Student: The target is a bacterial SWIB domain-containing protein: MIKGLTMAEEKGLKKPVKLKADLAAMLNATELPRTEITKKLWDYIKANKLQTKTENGAPENAGKFIVADATLLPIFKNTKSTSKSGKLTDLTNMKEGETINMMQMAAVVGANIEK

The starting binder is a nanobody, numbered sequentially: QVQLQESGGGLVQAGGSLRLSCAASERGVSIAYAGWYRQAPGKEREFVATIDYDDDTDYADSVKGRFTISRDNAKNTVYLQMNSLKPEDTAVYYCAALAIRGDQDGAYWGQGTQVTVSS

Structure prediction before any mutation:
């Protein structure tokens, strides 16, 4: 049980969502809760040493970045979305070895689940 | 919508300490990843510290050994303990988090809190 949550709130966090093909193949699952998708992606990133502090050209983000390896690249490239604040995330032309800002992972997850 | 609010900034003499807090506004939030960033006048925003949901931490080289990131998931709060402060630590400090609520997830930033270190 996640601390500080009611039983109903905890069940909401565990509600499965359907994964699009590239993410489903990577995670070997057809449905997962969003919390589990995030954990599995993070575990993959850490296990494969894909975090870096250098950025490939985003001026507002000196920070933590994730390198696209061959597995993450198709998942990242599915991402073209506009945040509620109007910020566009468009990774469709991304190449292997390039980076995203870690804070863009929410857009990546959103682009790879069925809504 | 989840909102993050920083507190704990202010004016402090060099060598002093401050503790920043970043609280999420809503119940039912799972913080998967959080961090502190800072921006000094005329400079780009830079990474300061991050903590993931396994409590693994990382720090910018300039703050390592002086700053400590932590969190209290029961309070949906992330902290930055800043010790041995130097004038070059003067900046607006922003918290940021990847957070999940219900069947939604998002990236959230606070409005920032000013830290000023005088010599």
């Amino acid at each position: 049980m996640i601390k500080g949550l009611t039983m109903a709130e905890e069940k909401g966090l565990k509600k499965p969502v359907k994964l699009k093909a590239d993410l489903a193949a990577m995670l070997n699952a057809t449905e997962l809760p969003r919390t589990e998708i995030t954990k599995k992606l993070w575990d993959y990133i850490k296990a494969n040493k894909l975090q870096t502090k250098t950025e490939n050209g985003a001026p507002e983000n000196a920070g933590k970045f994730i390198v696209a390896d061959a597995t993450l690249l198709p998942i990242f490239k599915n991402t073209k979305s506009t945040s509620k604040s109007g910020k566009l995330t468009d990774l469709t032309n991304m190449k292997e070895g390039e980076t995203i800002n870690m804070m863009q992972m929410a857009a990546v997850v959103g682009a790879n689940i069925e809504k | 919508q989840v909102q993050l609010q920083e507190s704990g900034g202010g004016l402090v003499q060099a060598g002093g300490s401050l503790r920043l807090s970043c609280a999420a506004s809503e119940r039912g939030v799972s913080i998967a990843y959080a961090g502190w960033y800072r921006q000094a006048p005329g400079k780009e925003r830079e990474f300061v510290a991050t903590i993931d949901y396994d409590d693994d931490t990382d720090y910018a080289d300039s703050v390592k050994g002086r700053f400590t990131i932590s969190r209290d998931n029961a309070k949906n709060t992330v902290y930055l303990q800043m010790n041995s402060l130097k004038p070059e630590d003067t900046a607006v400090y922003y918290c940021a988090a990847l957070a999940i609520r219900g069947d939604q997830d998002g990236a959230y930033w606070g409005q920032g809190t000013q830290v000023t270190v005088s010599s």

Tutor: All structures and outcomes here come from computation, not from measurement.

Student: What happens in the first trial, mutating the binder's arginine 27 to tyrosine?

Tutor: Arg27, in CDR1, forms a salt bridge with target Glu9 and a hydrogen bond to target Gly4's backbone. Computed binding drops sharply. The model cannot place this variant reliably, perhaps because a neutral ring cannot replace the charge pairing.

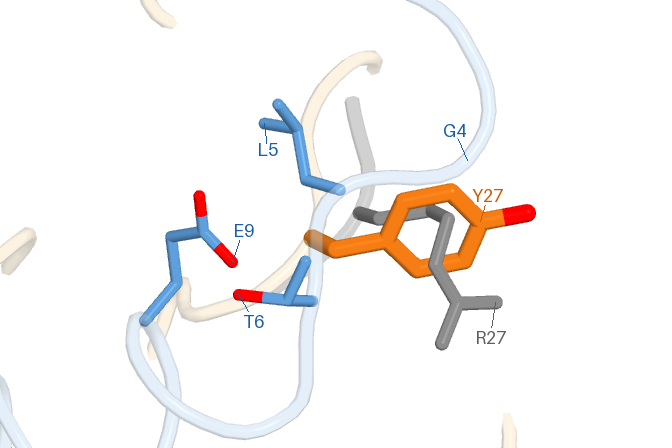
Arginine 27 to tyrosine near target Gly4 and Glu9, with the old side chain gray, the new one orange and target residues blue. The close-ups each come from a single predicted structure, whose polar contacts are dashed; the text goes by what most predictions agree on, which may be fewer bonds.

Student: And glycine 106 to leucine, in CDR3?

Tutor: The glycine only grazes target Ala106. By the model, the mutant is far less likely to bind. No dependable complex emerges; there may be too little room for leucine, or the loop may need glycine's flexibility.

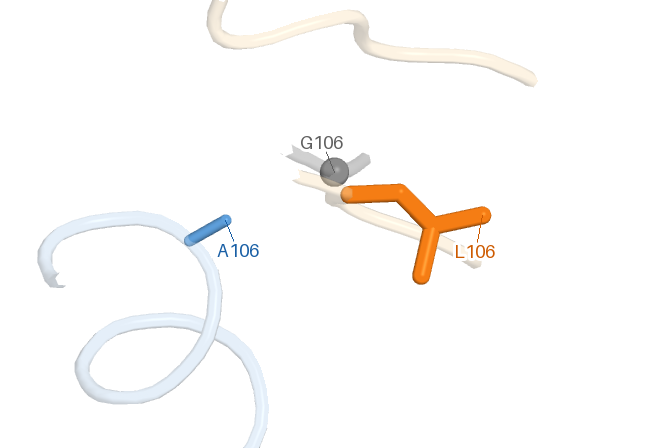
Glycine 106 to leucine beside target Ala106.

Student: What about aspartate 58 to glutamate?

Tutor: Asp58, in CDR2, makes salt bridges with target Lys53 and Lys64. Computed binding goes down. Glutamate pairs only with Lys53, suggesting that the longer side chain positions the same charge less well.

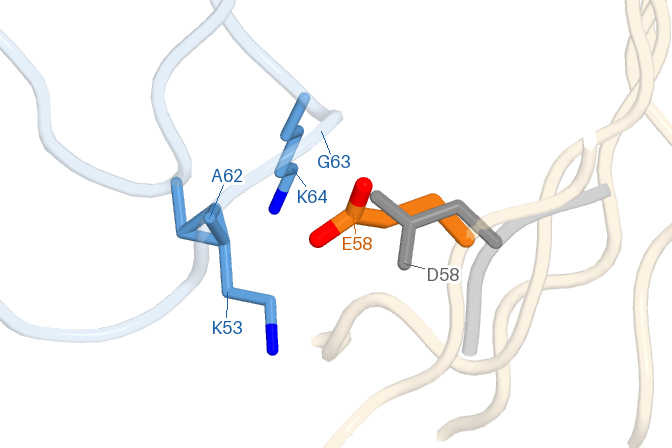
Aspartate 58 to glutamate near target Lys53 and Lys64.

Student: How does alanine 32 to phenylalanine fare?

Tutor: Ala32, in CDR1, hardly reaches target Thr38. Computed binding goes up, and this becomes the parent sequence. Phe32 rests against Thr38, Lys39 and Trp42 on a target helix, probably covering surface that alanine leaves open. Binder Tyr53 also gains a hydrogen bond to target Asp43.

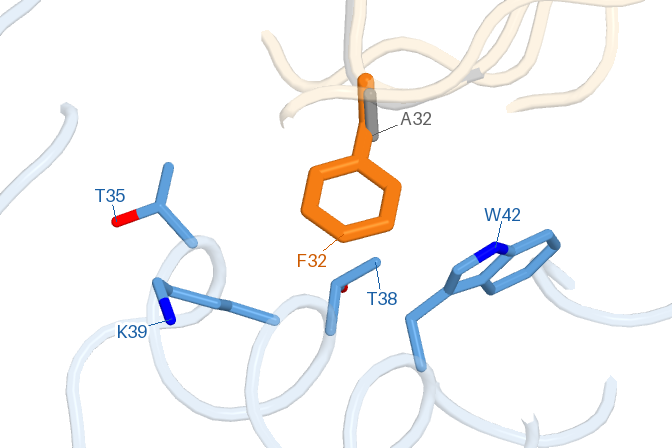
Alanine 32 to phenylalanine with target Thr38, Lys39 and Trp42.

Student: And isoleucine 100 to phenylalanine?

Tutor: Ile100, in CDR3, lies against target Leu13, Arg34 and Thr35. The model finds the variant more likely to bind, so the mutation joins the parent sequence. The ring keeps the latter two contacts and trades Leu13 for target Thr38, perhaps fitting the helix better. Binder Tyr33 and Thr50 gain hydrogen bonds to target Lys64, as does binder Tyr53 to target Asp43's backbone.

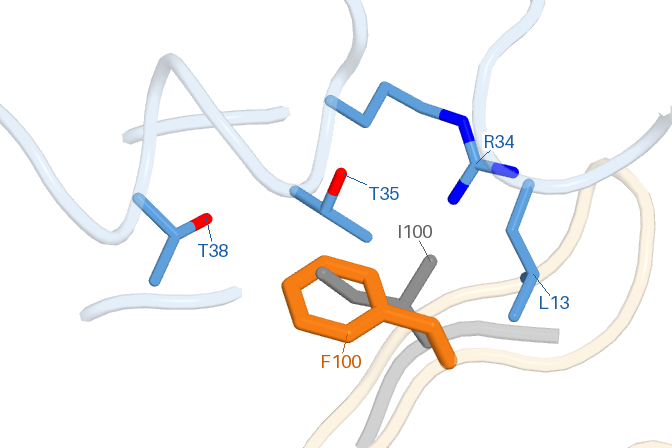
Isoleucine 100 to phenylalanine among target Leu13, Arg34, Thr35 and Thr38.

Student: What does phenylalanine 32 to arginine do?

Tutor: Phe32 covers target Thr38, Lys39 and Trp42. With arginine, computed binding falls steeply. The new side chain merely brushes target Leu13 and Thr35. A flexible, charged group seems a poor substitute for the ring, especially beside a lysine.

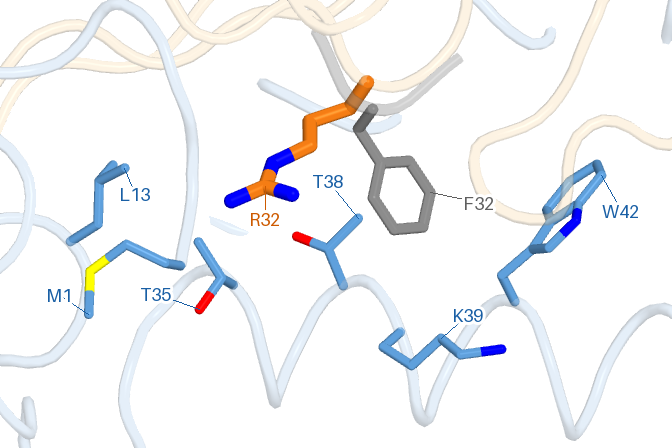
Phenylalanine 32 to arginine near target Leu13, Thr35, Thr38, Lys39 and Trp42.

Student: And glycine 102 to tryptophan?

Tutor: This CDR3 glycine hydrogen-bonds through its backbone to target Arg34. The mutant is less likely to bind, by the model. Tryptophan contacts and hydrogen-bonds to target Glu9, but that apparently does not repay the loss of the backbone bond.

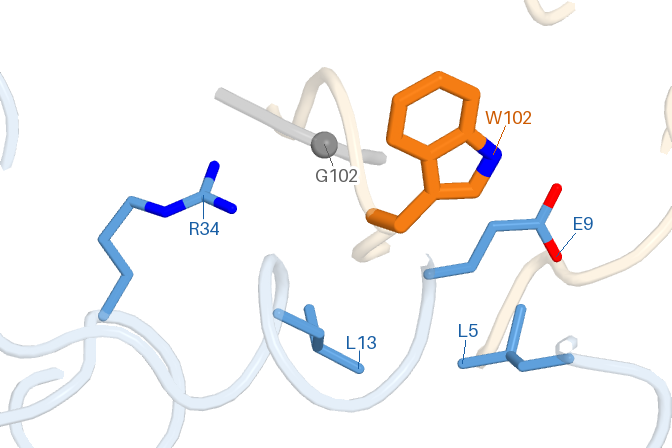
Glycine 102 to tryptophan with target Glu9 and Arg34.

Student: What about tyrosine 108 to arginine?

Tutor: Tyr108, in CDR3, has only a glancing contact with target Met103. Computed binding goes far down. Arginine's contact is just as faint, but the binder shifts, and its Tyr33 and Tyr53 lose hydrogen bonds. The tyrosine may support the binder's own shape.

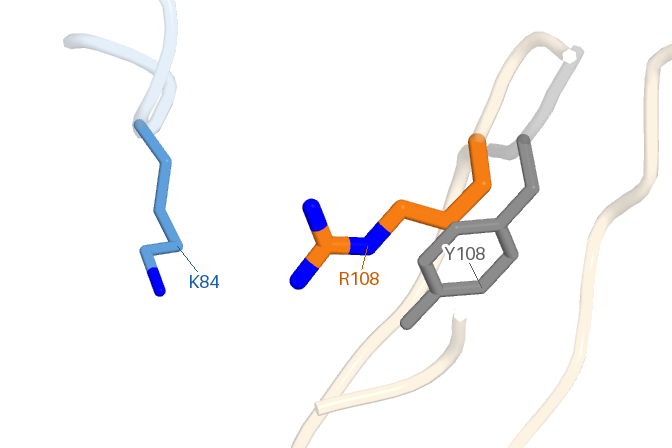
Tyrosine 108 to arginine, shown with target Lys84.

Student: How does the trial of threonine 50 to glutamine go?

Tutor: Thr50, in CDR2, hydrogen-bonds to target Lys64. The model rates this variant much less likely to bind. It yields no trustworthy arrangement, so crowding by the longer side chain is only a guess.

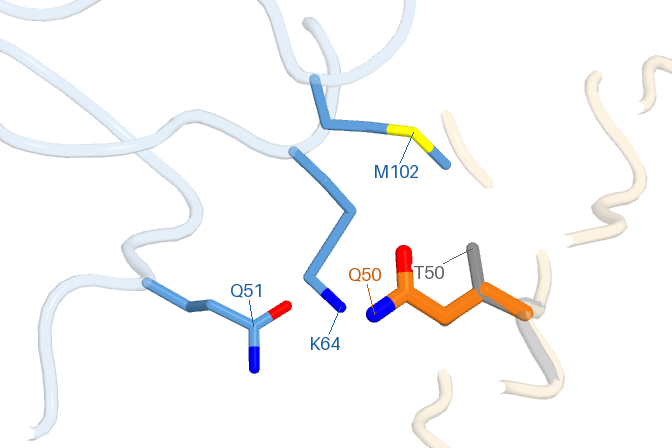
Threonine 50 to glutamine, overlaid on the parent's pose, near target Gln51, Lys64 and Met102.

Student: And aspartate 58 to tyrosine?

Tutor: Asp58 still pairs with target Lys53 and Lys64. Computed binding goes down heavily. Tyrosine lies against both lysines but cannot form salt bridges, and a new one from binder Asp61 to target Lys53 does not compensate. Together with the glutamate result, this suggests that both negative charge and short reach matter.

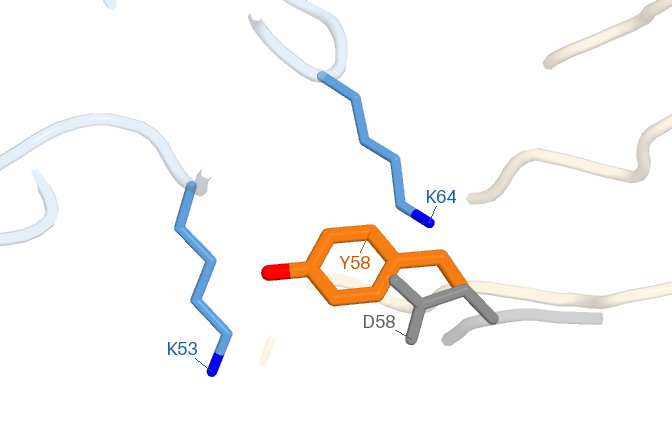
Aspartate 58 to tyrosine beside target Lys53 and Lys64.

Student: What about aspartate 105 to phenylalanine?

Tutor: Asp105, in CDR3, forms a salt bridge with target Arg34. Computed binding rises, and the parent sequence takes this mutation too. Phe105 nestles against target Thr38, Trp42, Ala106 and Val109. Burying this largely nonpolar patch probably outweighs losing the salt bridge and the hydrogen bonds from binder Tyr33 and Thr50 to target Lys64.

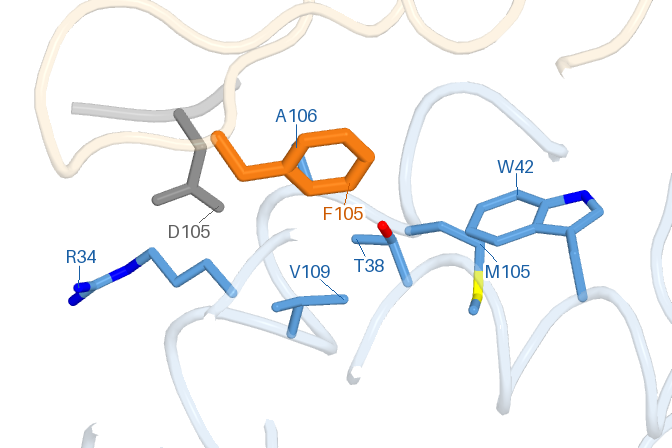
Aspartate 105 to phenylalanine among target Arg34, Thr38, Trp42, Ala106 and Val109.

Student: And alanine 96 to valine?

Tutor: Ala96, in CDR3, touches target Met103. Computed binding stays about level, so the parent sequence keeps alanine. Valine meets the same methionine, and the contacts that change elsewhere bring no evident net benefit.

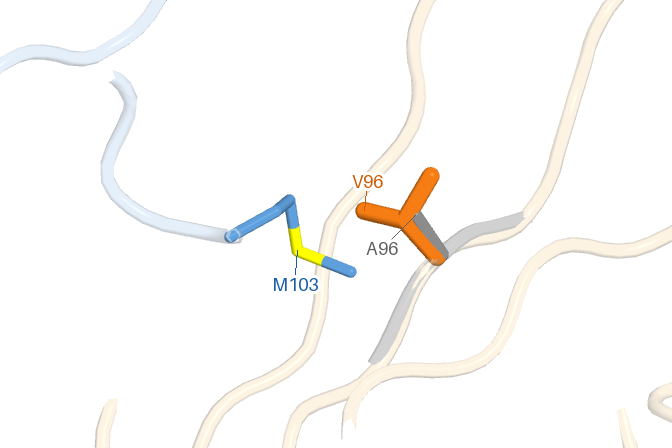
Alanine 96 to valine beside target Met103.

Student: What does alanine 107 to serine do?

Tutor: This CDR3 alanine also sits against target Met103. The variant is about as likely to bind, by the model, and is not carried forward. Serine preserves the contact, presumably because it is similarly small.

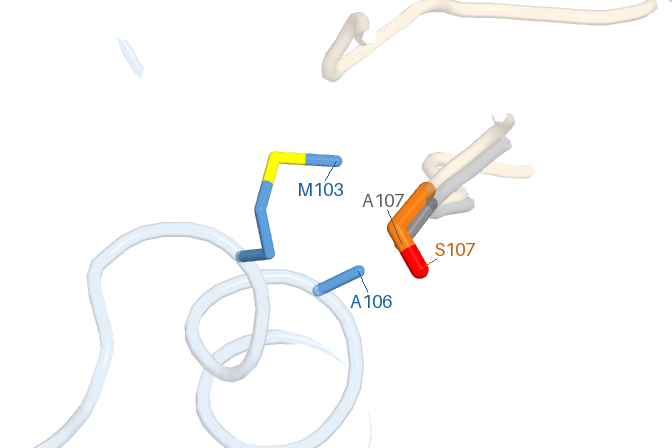
Alanine 107 to serine near target Met103 and Ala106.

Student: How about phenylalanine 32 to isoleucine?

Tutor: The ring lies across target Thr38, Lys39 and Trp42. Replacing it sends computed binding far down. Isoleucine makes no lasting target contact. Given alanine and arginine as well, the position seems to need an aromatic ring's reach and flat face, beyond simple hydrophobicity.

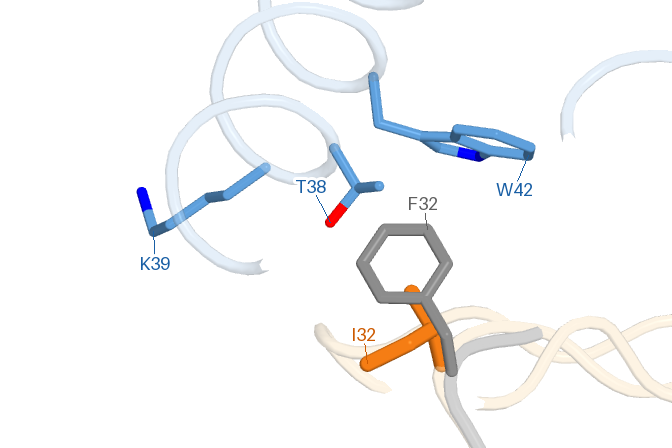
Phenylalanine 32 to isoleucine with target Thr38, Lys39 and Trp42.

Student: And leucine 98 to valine?

Tutor: Leu98, in CDR3, fits against target Trp42, Met102 and Met103. Binding becomes far less likely in the model. Valine only skims the methionines and is probably too short for this hydrophobic patch. Binder Arg27, Tyr33 and Tyr53 also lose polar contacts.

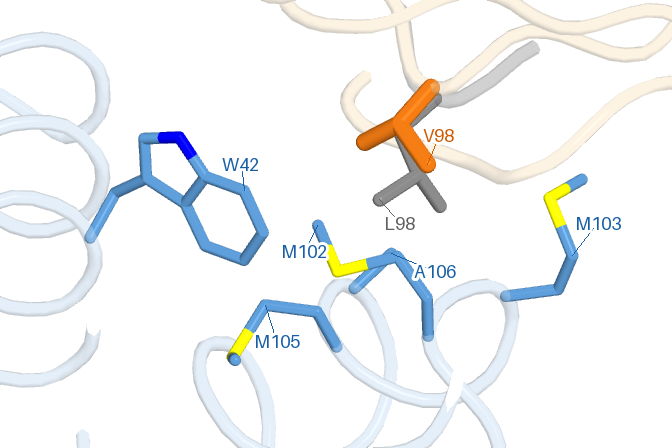
Leucine 98 to valine near target Trp42, Met102 and Met103.

Student: What about glycine 28 to tryptophan?

Tutor: Gly28, in CDR1, lightly brushes target Gly4, Leu5 and Glu9. Computed binding is essentially unchanged, and glycine stays. Tryptophan leans on target Leu5 and Glu9, while binder Asp103 gains a salt bridge to target Arg34. The contacts do not explain why no benefit follows.

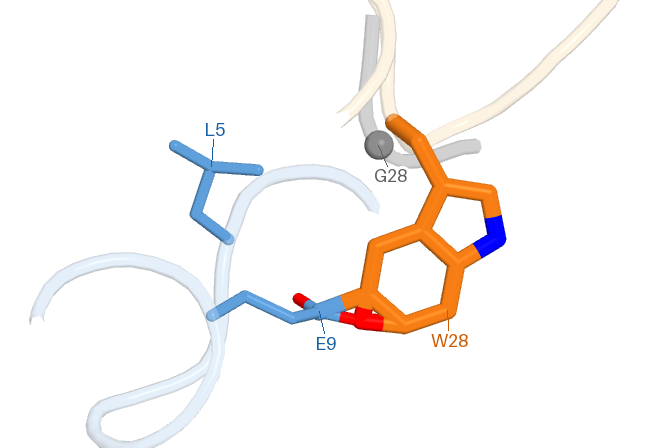
Glycine 28 to tryptophan beside target Leu5 and Glu9.

Student: Which design ranks best overall?

Tutor: The one combining alanine 32 to phenylalanine, isoleucine 100 to phenylalanine and aspartate 105 to phenylalanine. By the model, it is far more likely to bind than the start, and its interface is confidently predicted. Its sequence is: QVQLQESGGGLVQAGGSLRLSCAASERGVSIFYAGWYRQAPGKEREFVATIDYDDDTDYADSVKGRFTISRDNAKNTVYLQMNSLKPEDTAVYYCAALAFRGDQFGAYWGQGTQVTVSS

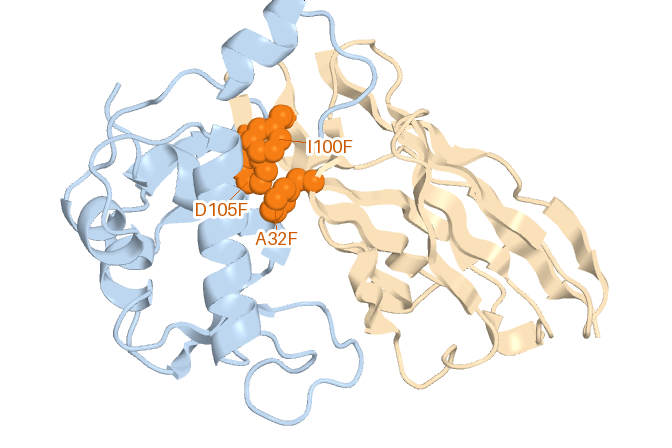
The whole final complex, with the target pale blue, the binder pale orange and side chains that differ from the start as orange spheres.

Student: So what does this target want from a binder?

Tutor: The predictions favor aromatic rings at binder positions 32, 100 and 105, gathered around target Thr38 and the nearby helical surface, with leucine at 98 reaching target Trp42, Met102 and Met103. Around that core they favor matched charges: Arg27 for target Glu9, and the short Asp58 for target Lys53 and Lys64. Binder Asp52, Asp54 and Asp56 pair with target Lys46, and binder Tyr33 and Tyr53 contact target Trp42, though no trial varies these.

The predictions argue against shortening binder Leu98, replacing Phe32 with a nonaromatic residue, putting bulky side chains at Gly102 or Gly106, or placing glutamine at 50 or arginine at 108. Extra contact alone does not ensure better computed binding, and a residue that scarcely meets the target can still matter.